# A nanobody at the surface of YusQ

The starting design is a nanobody modelled against YusQ, a putative tautomerase from Bacillaceae. All structures and binding effects described here are computed, and none is measured.

Target sequence: MENAYDTESLASVSQTIMKALVKEFQVPKKDYFQVFSSHRKRKFFYDPHYFLRHERDHRLLYIQITCGAGRTEEQKQSLYMEVADQLYCQLHIPKENVFIMLIETGLENWSFGEGLAQMIK

Starting nanobody: QVQLQESGGGLVQPGGSLRLSCAASGDTSRLLLWGWYRQSPGKQRELVATIYKDGDADHVYSVKGRFTISRENAKNAWYLQMNSLKPEDTGVYYCHANKGLLYMSWGQGTQVTVSS

Here is the predicted structure of the unmutated complex.
């Protein structure tokens, strides 16, 4: 994500994504951990037209969500749509600039600190 | 991980009542949220009610005042009391529970049919 967004805008993006997770994935309202990064133009490469009817630009918002198993394909599709729709409606971010990658992983692949795998018994 | 089993479905006349139960087994120690979805013929699965670890509960508008979700902490079980049932409540009811983003589990579903 390039330096196209100020801190207030990123906070709104974060809130929008969290609300979508609560609604579509049934996530408890305070169960989130989000990291934002920005990149100089030369270090952030993207295809303006990849699988799109309209062009994306340097304001591309790349969203990576890592989650565990159990959500259905329908829930995932609803999440993508809700995130894109709400970012467009609330923040006027073109839907072509909303790129989402969902990564499912097992409970053994998390360490929340202290070098422990807290979800493994 | 977590296995869920619904019970209590069946055939009921309009205006009648049913109580659905969901029992959880397996690794239930970090469950954070419990709920019920339903799926009517030809429609997508929709949320019905949710209960949180602190006891707070949310119900969708179409069932407010008629359905009540509750949870029995000691038994790893939660319930959906369905009163004043209408034909539009007909569908397959699924319980679910999750560990936040880290895990979600579903029951197999129990049929509820509201017909005269």
């Amino acid at each position: 994500m390039e330096n196209a967004y100020d801190t207030e805008s990123l906070a709104s993006v974060s809130q929008t994504i969290m609300k979508a997770l609560v609604k579509e994935f049934q996530v408890p309202k305070k169960d989130y951990f989000q990291v934002f990064s920005s990149h100089r133009k030369r270090k952030f490469f993207y295809d303006p037209h990849y699988f799109l009817r309209h062009e994306r630009d340097h304001r591309l918002l790349y969203i990576q969500i890592t989650c565990g198993a159990g959500r259905t394909e329908e829930q995932k599709q609803s999440l993508y749509m809700e995130v894109a729709d709400q970012l467009y409606c609330q923040l006027h971010i073109p839907k072509e600039n909303v790129f989402i990658m969902l990564i499912e992983t097992g409970l053994e692949n998390w360490s929340f600190g202290e070098g422990l795998a807290q979800m493994i018994k | 991980q977590v296995q869920l089993q619904e019970s209590g479905g069946g055939l009921v006349q309009p205006g009648g009542s049913l109580r659905l139960s969901c029992a959880a087994s397996g690794d239930t120690s970090r469950l954070l949220l419990w709920g019920w979805y339903r799926q009517s013929p030809g429609k997508q699965r929709e949320l019905v009610a949710t209960i949180y670890k602190d006891g707070d509960a949310d119900h969708v508008y179409s069932v407010k005042g008629r359905f009540t979700i509750s949870r029995e902490n000691a038994k790893n079980a939660w319930y959906l009391q369905m009163n004043s049932l209408k034909p539009e409540d007909t569908g397959v009811y699924y319980c679910h529970a999750n560990k936040g983003l880290l895990y979600m589990s579903w029951g197999q579903g129990t049929q509820v049919t509201v017909s005269s």

Numbering is sequential along each chain and follows no antibody scheme. The binder's third hypervariable loop, CDR3, forms backbone hydrogen bonds with target Gly68, Ala69 and Arg71. Its Leu101 rests against target Val27 and Cys67, and its Leu102 against target Trp110, Phe112 and Met119. CDR1 covers target Pro28, while binder Leu33, Tyr37, Leu47, Thr50, His96 and Asn98 surround target Gln26.

Every substitution is in the binder, and each design is compared with its parent, the best design so far.

## Around the target's Gln26 to Asp31 loop

Design 1 changes threonine 50 to arginine and leucine 101 to tyrosine. In summary, the prediction is a large setback. In the parent, Thr50 hydrogen-bonds to target Gln26 and Leu101 makes nonpolar contacts. The variant has no reliable pose, so its contacts cannot explain the loss, and neither substitution can be blamed individually.

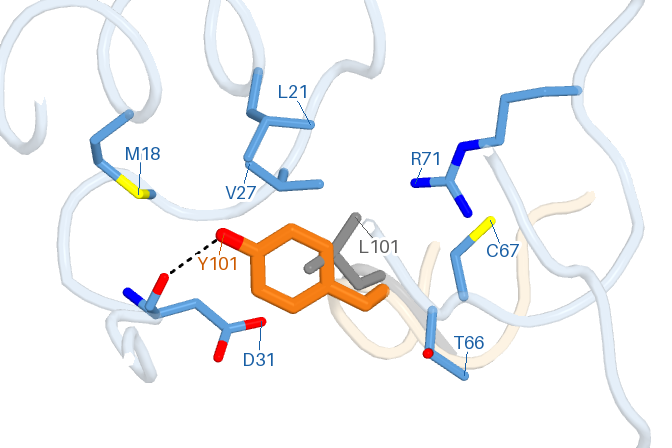
Leucine 101 to tyrosine, with the old side chain gray, the new one orange, and target residues including Leu21, Val27 and Asp31 blue. Dashes in these pictures mark polar contacts in a single prediction; the text counts only contacts that most of the models share.

Design 2 changes leucine 32 to lysine and tyrosine 52 to glutamate. What this does to predicted binding is improve it. Binder Lys32 keeps the contact with target Pro28 and adds a salt bridge to target Asp31. Where the tyrosine only grazed target Lys29, Glu52 lies against target Pro28 and Lys29 and hydrogen-bonds to the latter's backbone. Binder Asp56 and Asp58 also gain salt bridges to that lysine.

Charge complementarity plausibly outweighs the hydrogen bonds lost between binder Thr50 and target Gln26, and between the binder's Leu101 backbone and target Asp31. This design becomes the parent.

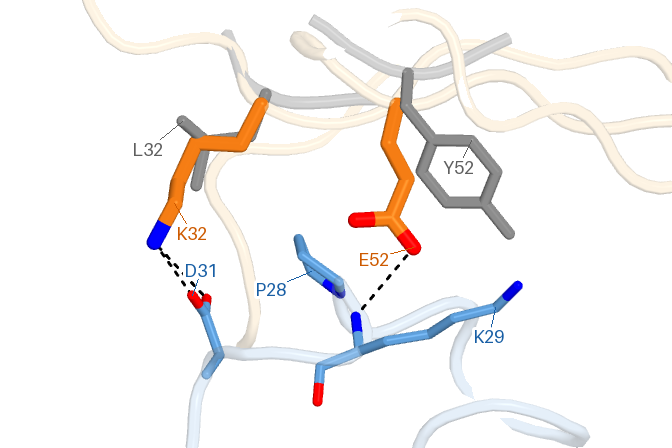
Leucine 32 to lysine and tyrosine 52 to glutamate, beside target Pro28, Lys29 and Asp31.

Design 3 changes aspartate 27 to glycine and glycine 100 to glutamine. Put simply, the binder is predicted to hold far less tightly. The parent's Asp27 forms a salt bridge with target Lys121, which glycine cannot supply, and its Gly100 backbone bonds to target Arg71. Glutamine may crowd that approach, but the variant cannot be placed with confidence.

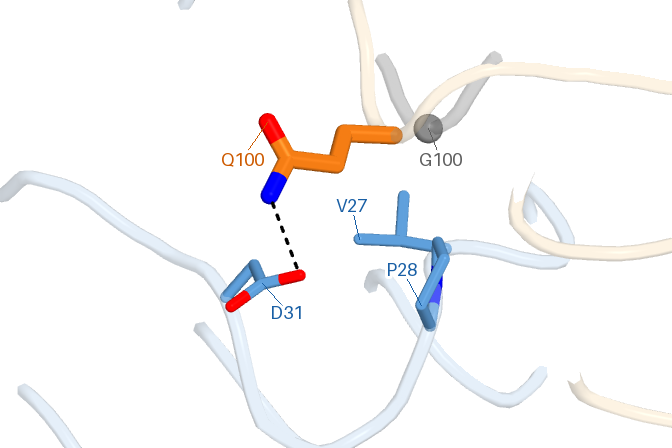
Glycine 100 to glutamine, near target Val27, Pro28 and Asp31.

## The tip of CDR3

Design 4 changes lysine 99 to methionine and leucine 101 to tyrosine. Introduced into the parent, the pair improves predicted binding. Binder Tyr101 keeps the backbone bonds to target Gly68 and Arg71 and the contact with target Val27. It trades target Phe25 and Cys67 for Leu21 and Asp31, and hydrogen-bonds to the backbone of that aspartate.

A ring with a polar tip seems to suit this partly nonpolar site. Binder Met99 touches target Met119 less than the lysine did, though its contribution cannot be separated. Both substitutions are carried forward.

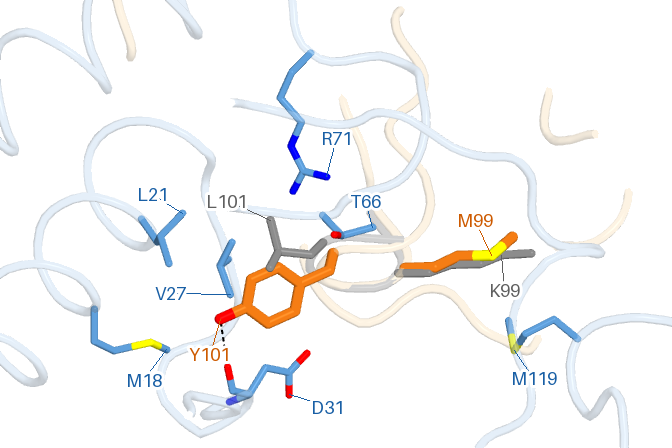
Leucine 101 to tyrosine and lysine 99 to methionine, with target Leu21, Val27, Asp31 and Met119.

Design 5 changes glycine 100 to threonine and tyrosine 101 to arginine. When it is modelled, the complex is strongly destabilized, and no dependable pose emerges. Both parent residues bond to target Arg71 through their backbones. A branched threonine might distort that arrangement, while the new arginine would bring like charge nearby.

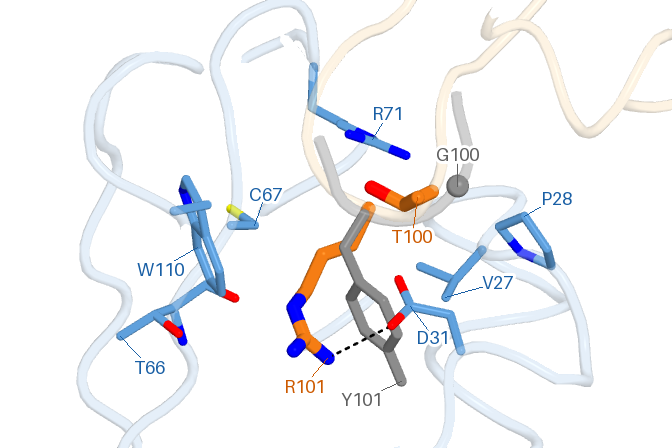
Tyrosine 101 to arginine and glycine 100 to threonine, with target Val27, Asp31 and Arg71.

Design 6 changes leucine 102 to tyrosine and methionine 104 to glutamine. The computed verdict is a major setback. The parent's Leu102 meets the hydrophobic patch around target Trp110, and its Met104 lies along target Gly70 and Arg71. More polar replacements may suit these surfaces poorly, although the variant's placement is too uncertain to tell.

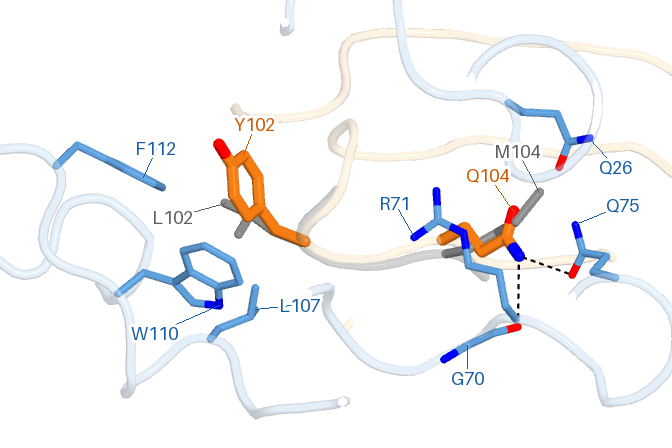
Leucine 102 to tyrosine and methionine 104 to glutamine, with target Gly70, Arg71, Trp110 and Phe112.

Design 7 changes arginine 30 to glycine, glutamate 52 to tyrosine, alanine 57 to threonine and tyrosine 101 to leucine. Their effect on predicted binding is to reduce it sharply. Besides reverting positions 52 and 101, the design removes an arginine that bonds to the backbone of target Gln118 and Met119. Binder Ala57 has no stable contact to lose. Without a trustworthy pose, the cause stays open.

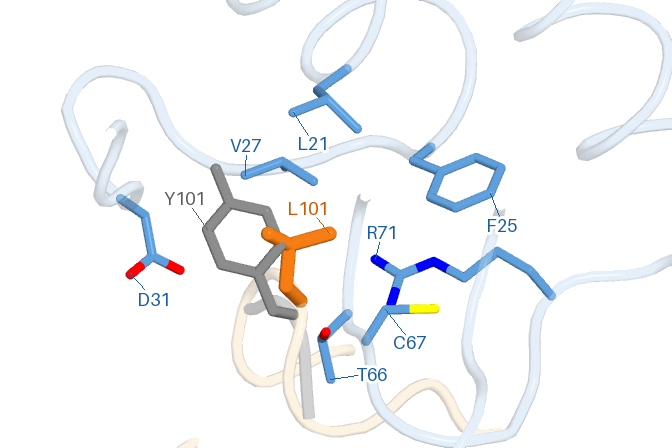
Tyrosine 101 to leucine, among target Leu21, Phe25, Val27 and Cys67.

Design 8 changes asparagine 98 to phenylalanine, methionine 99 to isoleucine, glycine 100 to serine and tyrosine 101 to aspartate. In plain terms, the expected grip is much weaker. Phenylalanine cannot reproduce the bond from binder Asn98 to the backbone of target Gln26, and aspartate would put negative charge near target Asp31. Both explanations are inferences, since the model finds no convincing arrangement.

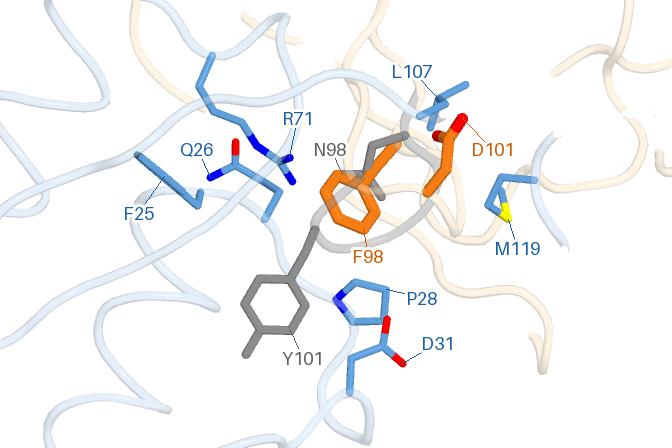
Tyrosine 101 to aspartate and asparagine 98 to phenylalanine, laid onto the parent's pose near target Gln26, Asp31 and Arg71.

Design 9 changes arginine 30 to lysine, glutamate 52 to proline, glycine 100 to aspartate and leucine 102 to isoleucine. Placed in the parent, they severely impair predicted binding and leave the pose unresolved. Proline removes the acid beside target Lys29, the new aspartate may repel target Asp31, and isoleucine reshapes the side chain facing target Trp110. Any of these could contribute.

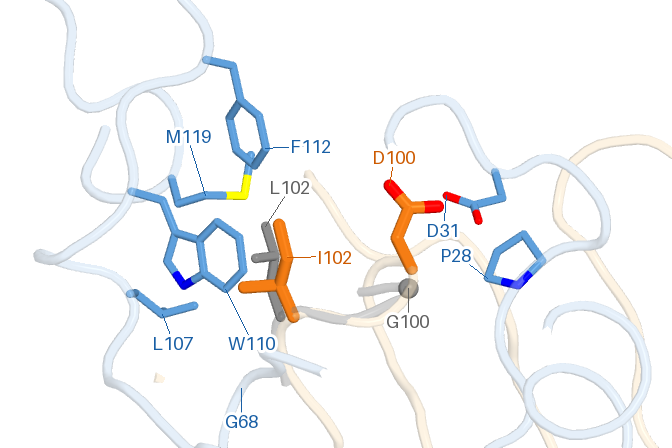
Leucine 102 to isoleucine and glycine 100 to aspartate, with target Asp31, Trp110, Phe112 and Met119.

## CDR1, CDR2 and the flanks of CDR3

Design 10 changes arginine 30 to lysine, lysine 32 to arginine, leucine 33 to phenylalanine and glycine 100 to serine. Once modelled, the complex is greatly destabilized. Binder Lys30 still touches target Met119 but lacks the arginine's bonds to the target backbone. Yet binder Arg32 preserves the salt bridge to target Asp31, Phe33 adds contact with target Val27, and Ser100 gains a hydrogen bond to target Asp31. The contacts do not readily explain so large a loss.

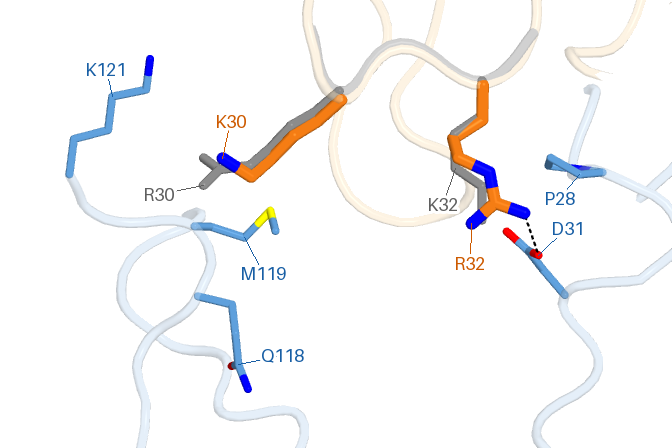
Arginine 30 to lysine and lysine 32 to arginine, with target Asp31, Gln118, Met119 and Lys121.

Design 11 changes glutamate 52 to tyrosine and tyrosine 101 to leucine. The predicted result is a large step backward. Binder Tyr52 makes no lasting contact, and binder Asp56 loses its salt bridge to target Lys29. Leu101 regains target Cys67 but no longer packs against target Asp31, and the hydrogen bond to target Gln26 passes from binder Tyr37 to Thr50. These reversions are thus damaging even without the other substitutions of design 7.

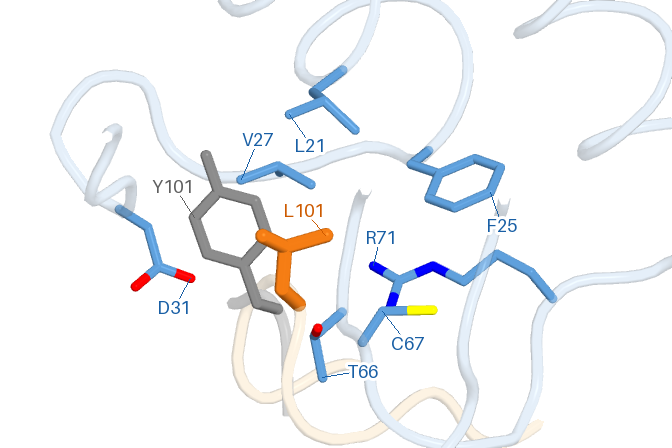
Tyrosine 101 to leucine, beside target Leu21, Val27, Asp31 and Cys67.

Design 12 changes glutamate 52 to serine and tyrosine 103 to glycine. What this does to computed binding is lower it steeply. Serine gives up the glutamate's contacts, and binder Asp56 and Asp58 both disengage from target Lys29, suggesting that Glu52 helps organize this acidic cluster. Binder Tyr103 only skims the target, but glycine could loosen CDR3, despite a new bond from binder Asn98 to target Arg71.

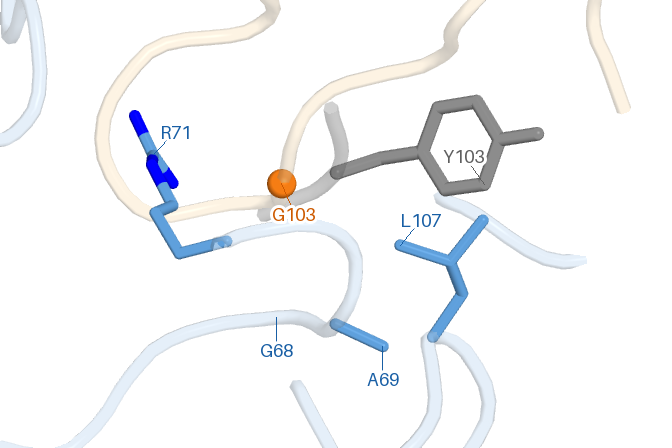
Tyrosine 103 to glycine, near target Gly68, Ala69, Arg71 and Leu107.

Design 13 changes lysine 32 to asparagine, leucine 33 to glutamine, glutamate 52 to glutamine and tyrosine 101 to serine. Simply stated, the binder is expected to stick far less well. Binder position 32 loses its salt bridge, 33 its contact with target Pro28, and 52 its hold on target Lys29. Ser101 hydrogen-bonds to target Asp31 but does not reach target Leu21. Neutral polar groups appear to be poor replacements for charge and nonpolar bulk here.

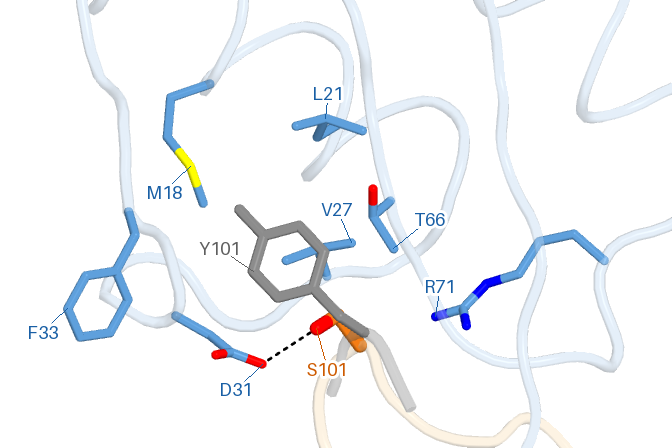
Tyrosine 101 to serine, among target Leu21, Val27, Asp31 and Arg71.

Design 14 changes lysine 32 to arginine, glutamate 52 to lysine, tyrosine 101 to glutamine and leucine 102 to alanine. Brought into the parent, they badly impair modelled binding. No credible pose is available, but lysine would face target Lys29 with like charge, and alanine would cover little of the patch around target Trp110.

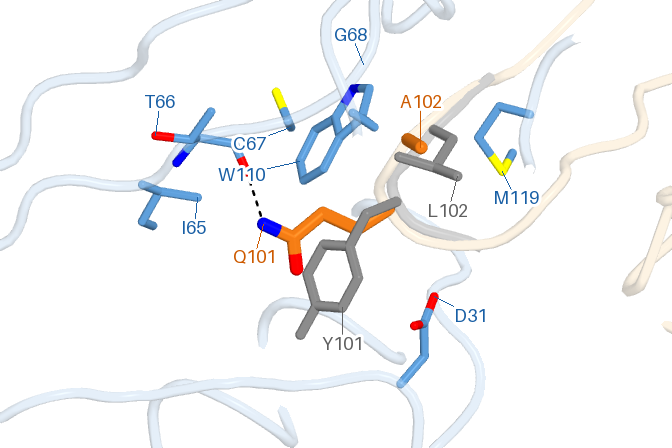
Tyrosine 101 to glutamine and leucine 102 to alanine, with target Asp31, Cys67, Trp110 and Met119.

Design 15, still built on design 4, changes arginine 30 to asparagine, threonine 50 to arginine, lysine 53 to arginine and tyrosine 103 to glutamine. When these are modelled, the complex is stabilized. Where threonine hardly reached target Gln26, Arg50 hydrogen-bonds to it and to the backbone of target Val22 and Val27. Binder Asn30 still touches target Met119, giving up bonds to the target backbone but removing a positive charge near target Lys121.

Binder Arg53 has no steady partner, and Gln103 remains peripheral. Elsewhere, binder Met99 gains target Leu107, Met104 gains target Gln26, and the Leu102 backbone bonds to target Arg71. The long reach of Arg50 is an attractive explanation, but it is not isolated, and design 1 contains both Arg50 and Tyr101, so their surroundings evidently matter. All four substitutions pass to the new parent.

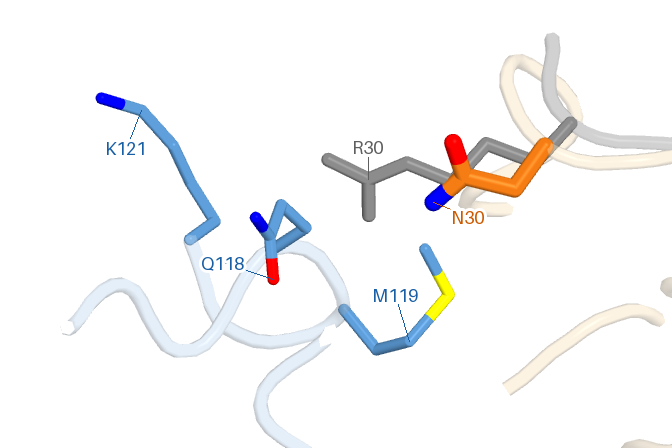
Arginine 30 to asparagine, beside target Gln118, Met119 and Lys121.

Design 16 changes arginine 50 to glutamine and glutamate 52 to lysine. In sum, the prediction is a severe setback, with no well-defined pose. The shorter glutamine probably cannot span the arginine's partners around target Gln26, and lysine again reverses the charge facing target Lys29.

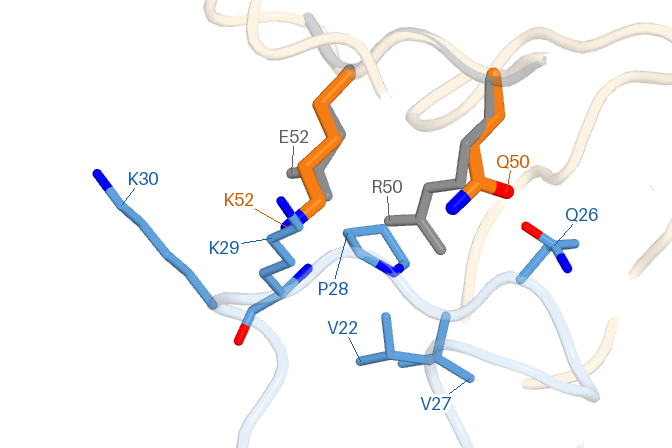
Arginine 50 to glutamine and glutamate 52 to lysine, laid onto the parent's pose near target Val22, Gln26, Val27 and Lys29.

Design 17 changes tyrosine 101 to leucine and methionine 104 to isoleucine. Relative to the parent, predicted binding falls greatly. The backbone bonds to target Gly68, Ala69 and Arg71 survive. However, Leu101 loses target Asp31 while gaining target Cys67, and Ile104 no longer reaches target Gln26. Backbone pairing alone seems insufficient, though either substitution could be responsible.

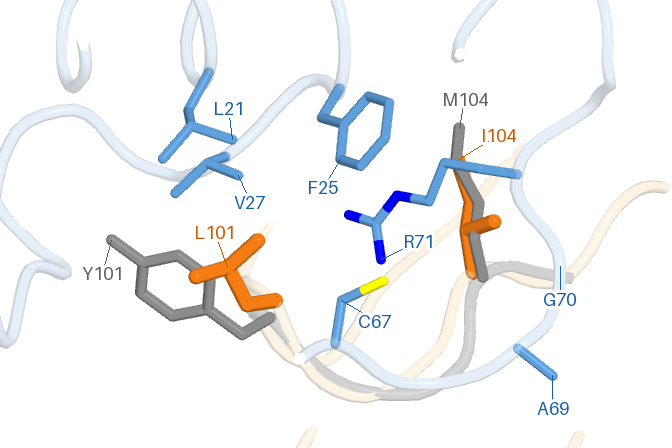
Tyrosine 101 to leucine and methionine 104 to isoleucine, with target Leu21, Val27, Cys67 and Arg71.

## The interface as a whole

The best design is design 15, which also carries the substitutions of designs 2 and 4. It is predicted to bind far better than the starting nanobody, with moderate confidence in the modelled interface.

Its sequence: QVQLQESGGGLVQPGGSLRLSCAASGDTSNLKLWGWYRQSPGKQRELVARIERDGDADHVYSVKGRFTISRENAKNAWYLQMNSLKPEDTGVYYCHANMGYLQMSWGQGTQVTVSS

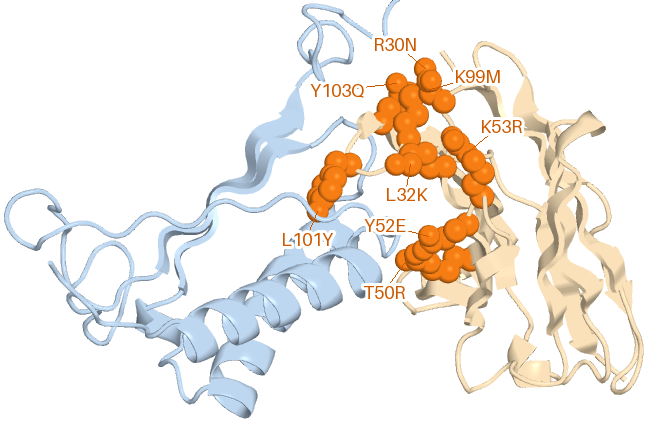
The final complex, with the target pale blue, the binder pale orange, and side chains that differ from the start as orange spheres.

The predictions favor a CDR3 whose backbone pairs with target Gly68, Ala69 and Arg71. Within that binder loop they favor glycine at 100, a tyrosine at 101 that spans target Leu21 and Asp31, leucine at 102 against the hydrophobic patch, and a flexible methionine at 104.

Along the target's Gln26 to Asp31 loop, they favor complementary charges: binder Lys32 opposite target Asp31, and binder Glu52, Asp56 and Asp58 around target Lys29. In that setting, a long hydrogen-bond donor, arginine at binder position 50, joins Leu33, Tyr37 and Asn98 around target Gln26.

The predictions disfavor removing or reversing the charge at binder position 52, adding a side chain at 100, and replacing Tyr101, Leu102 or Met104. Because every design changes several residues together, these preferences are best supported as a combination.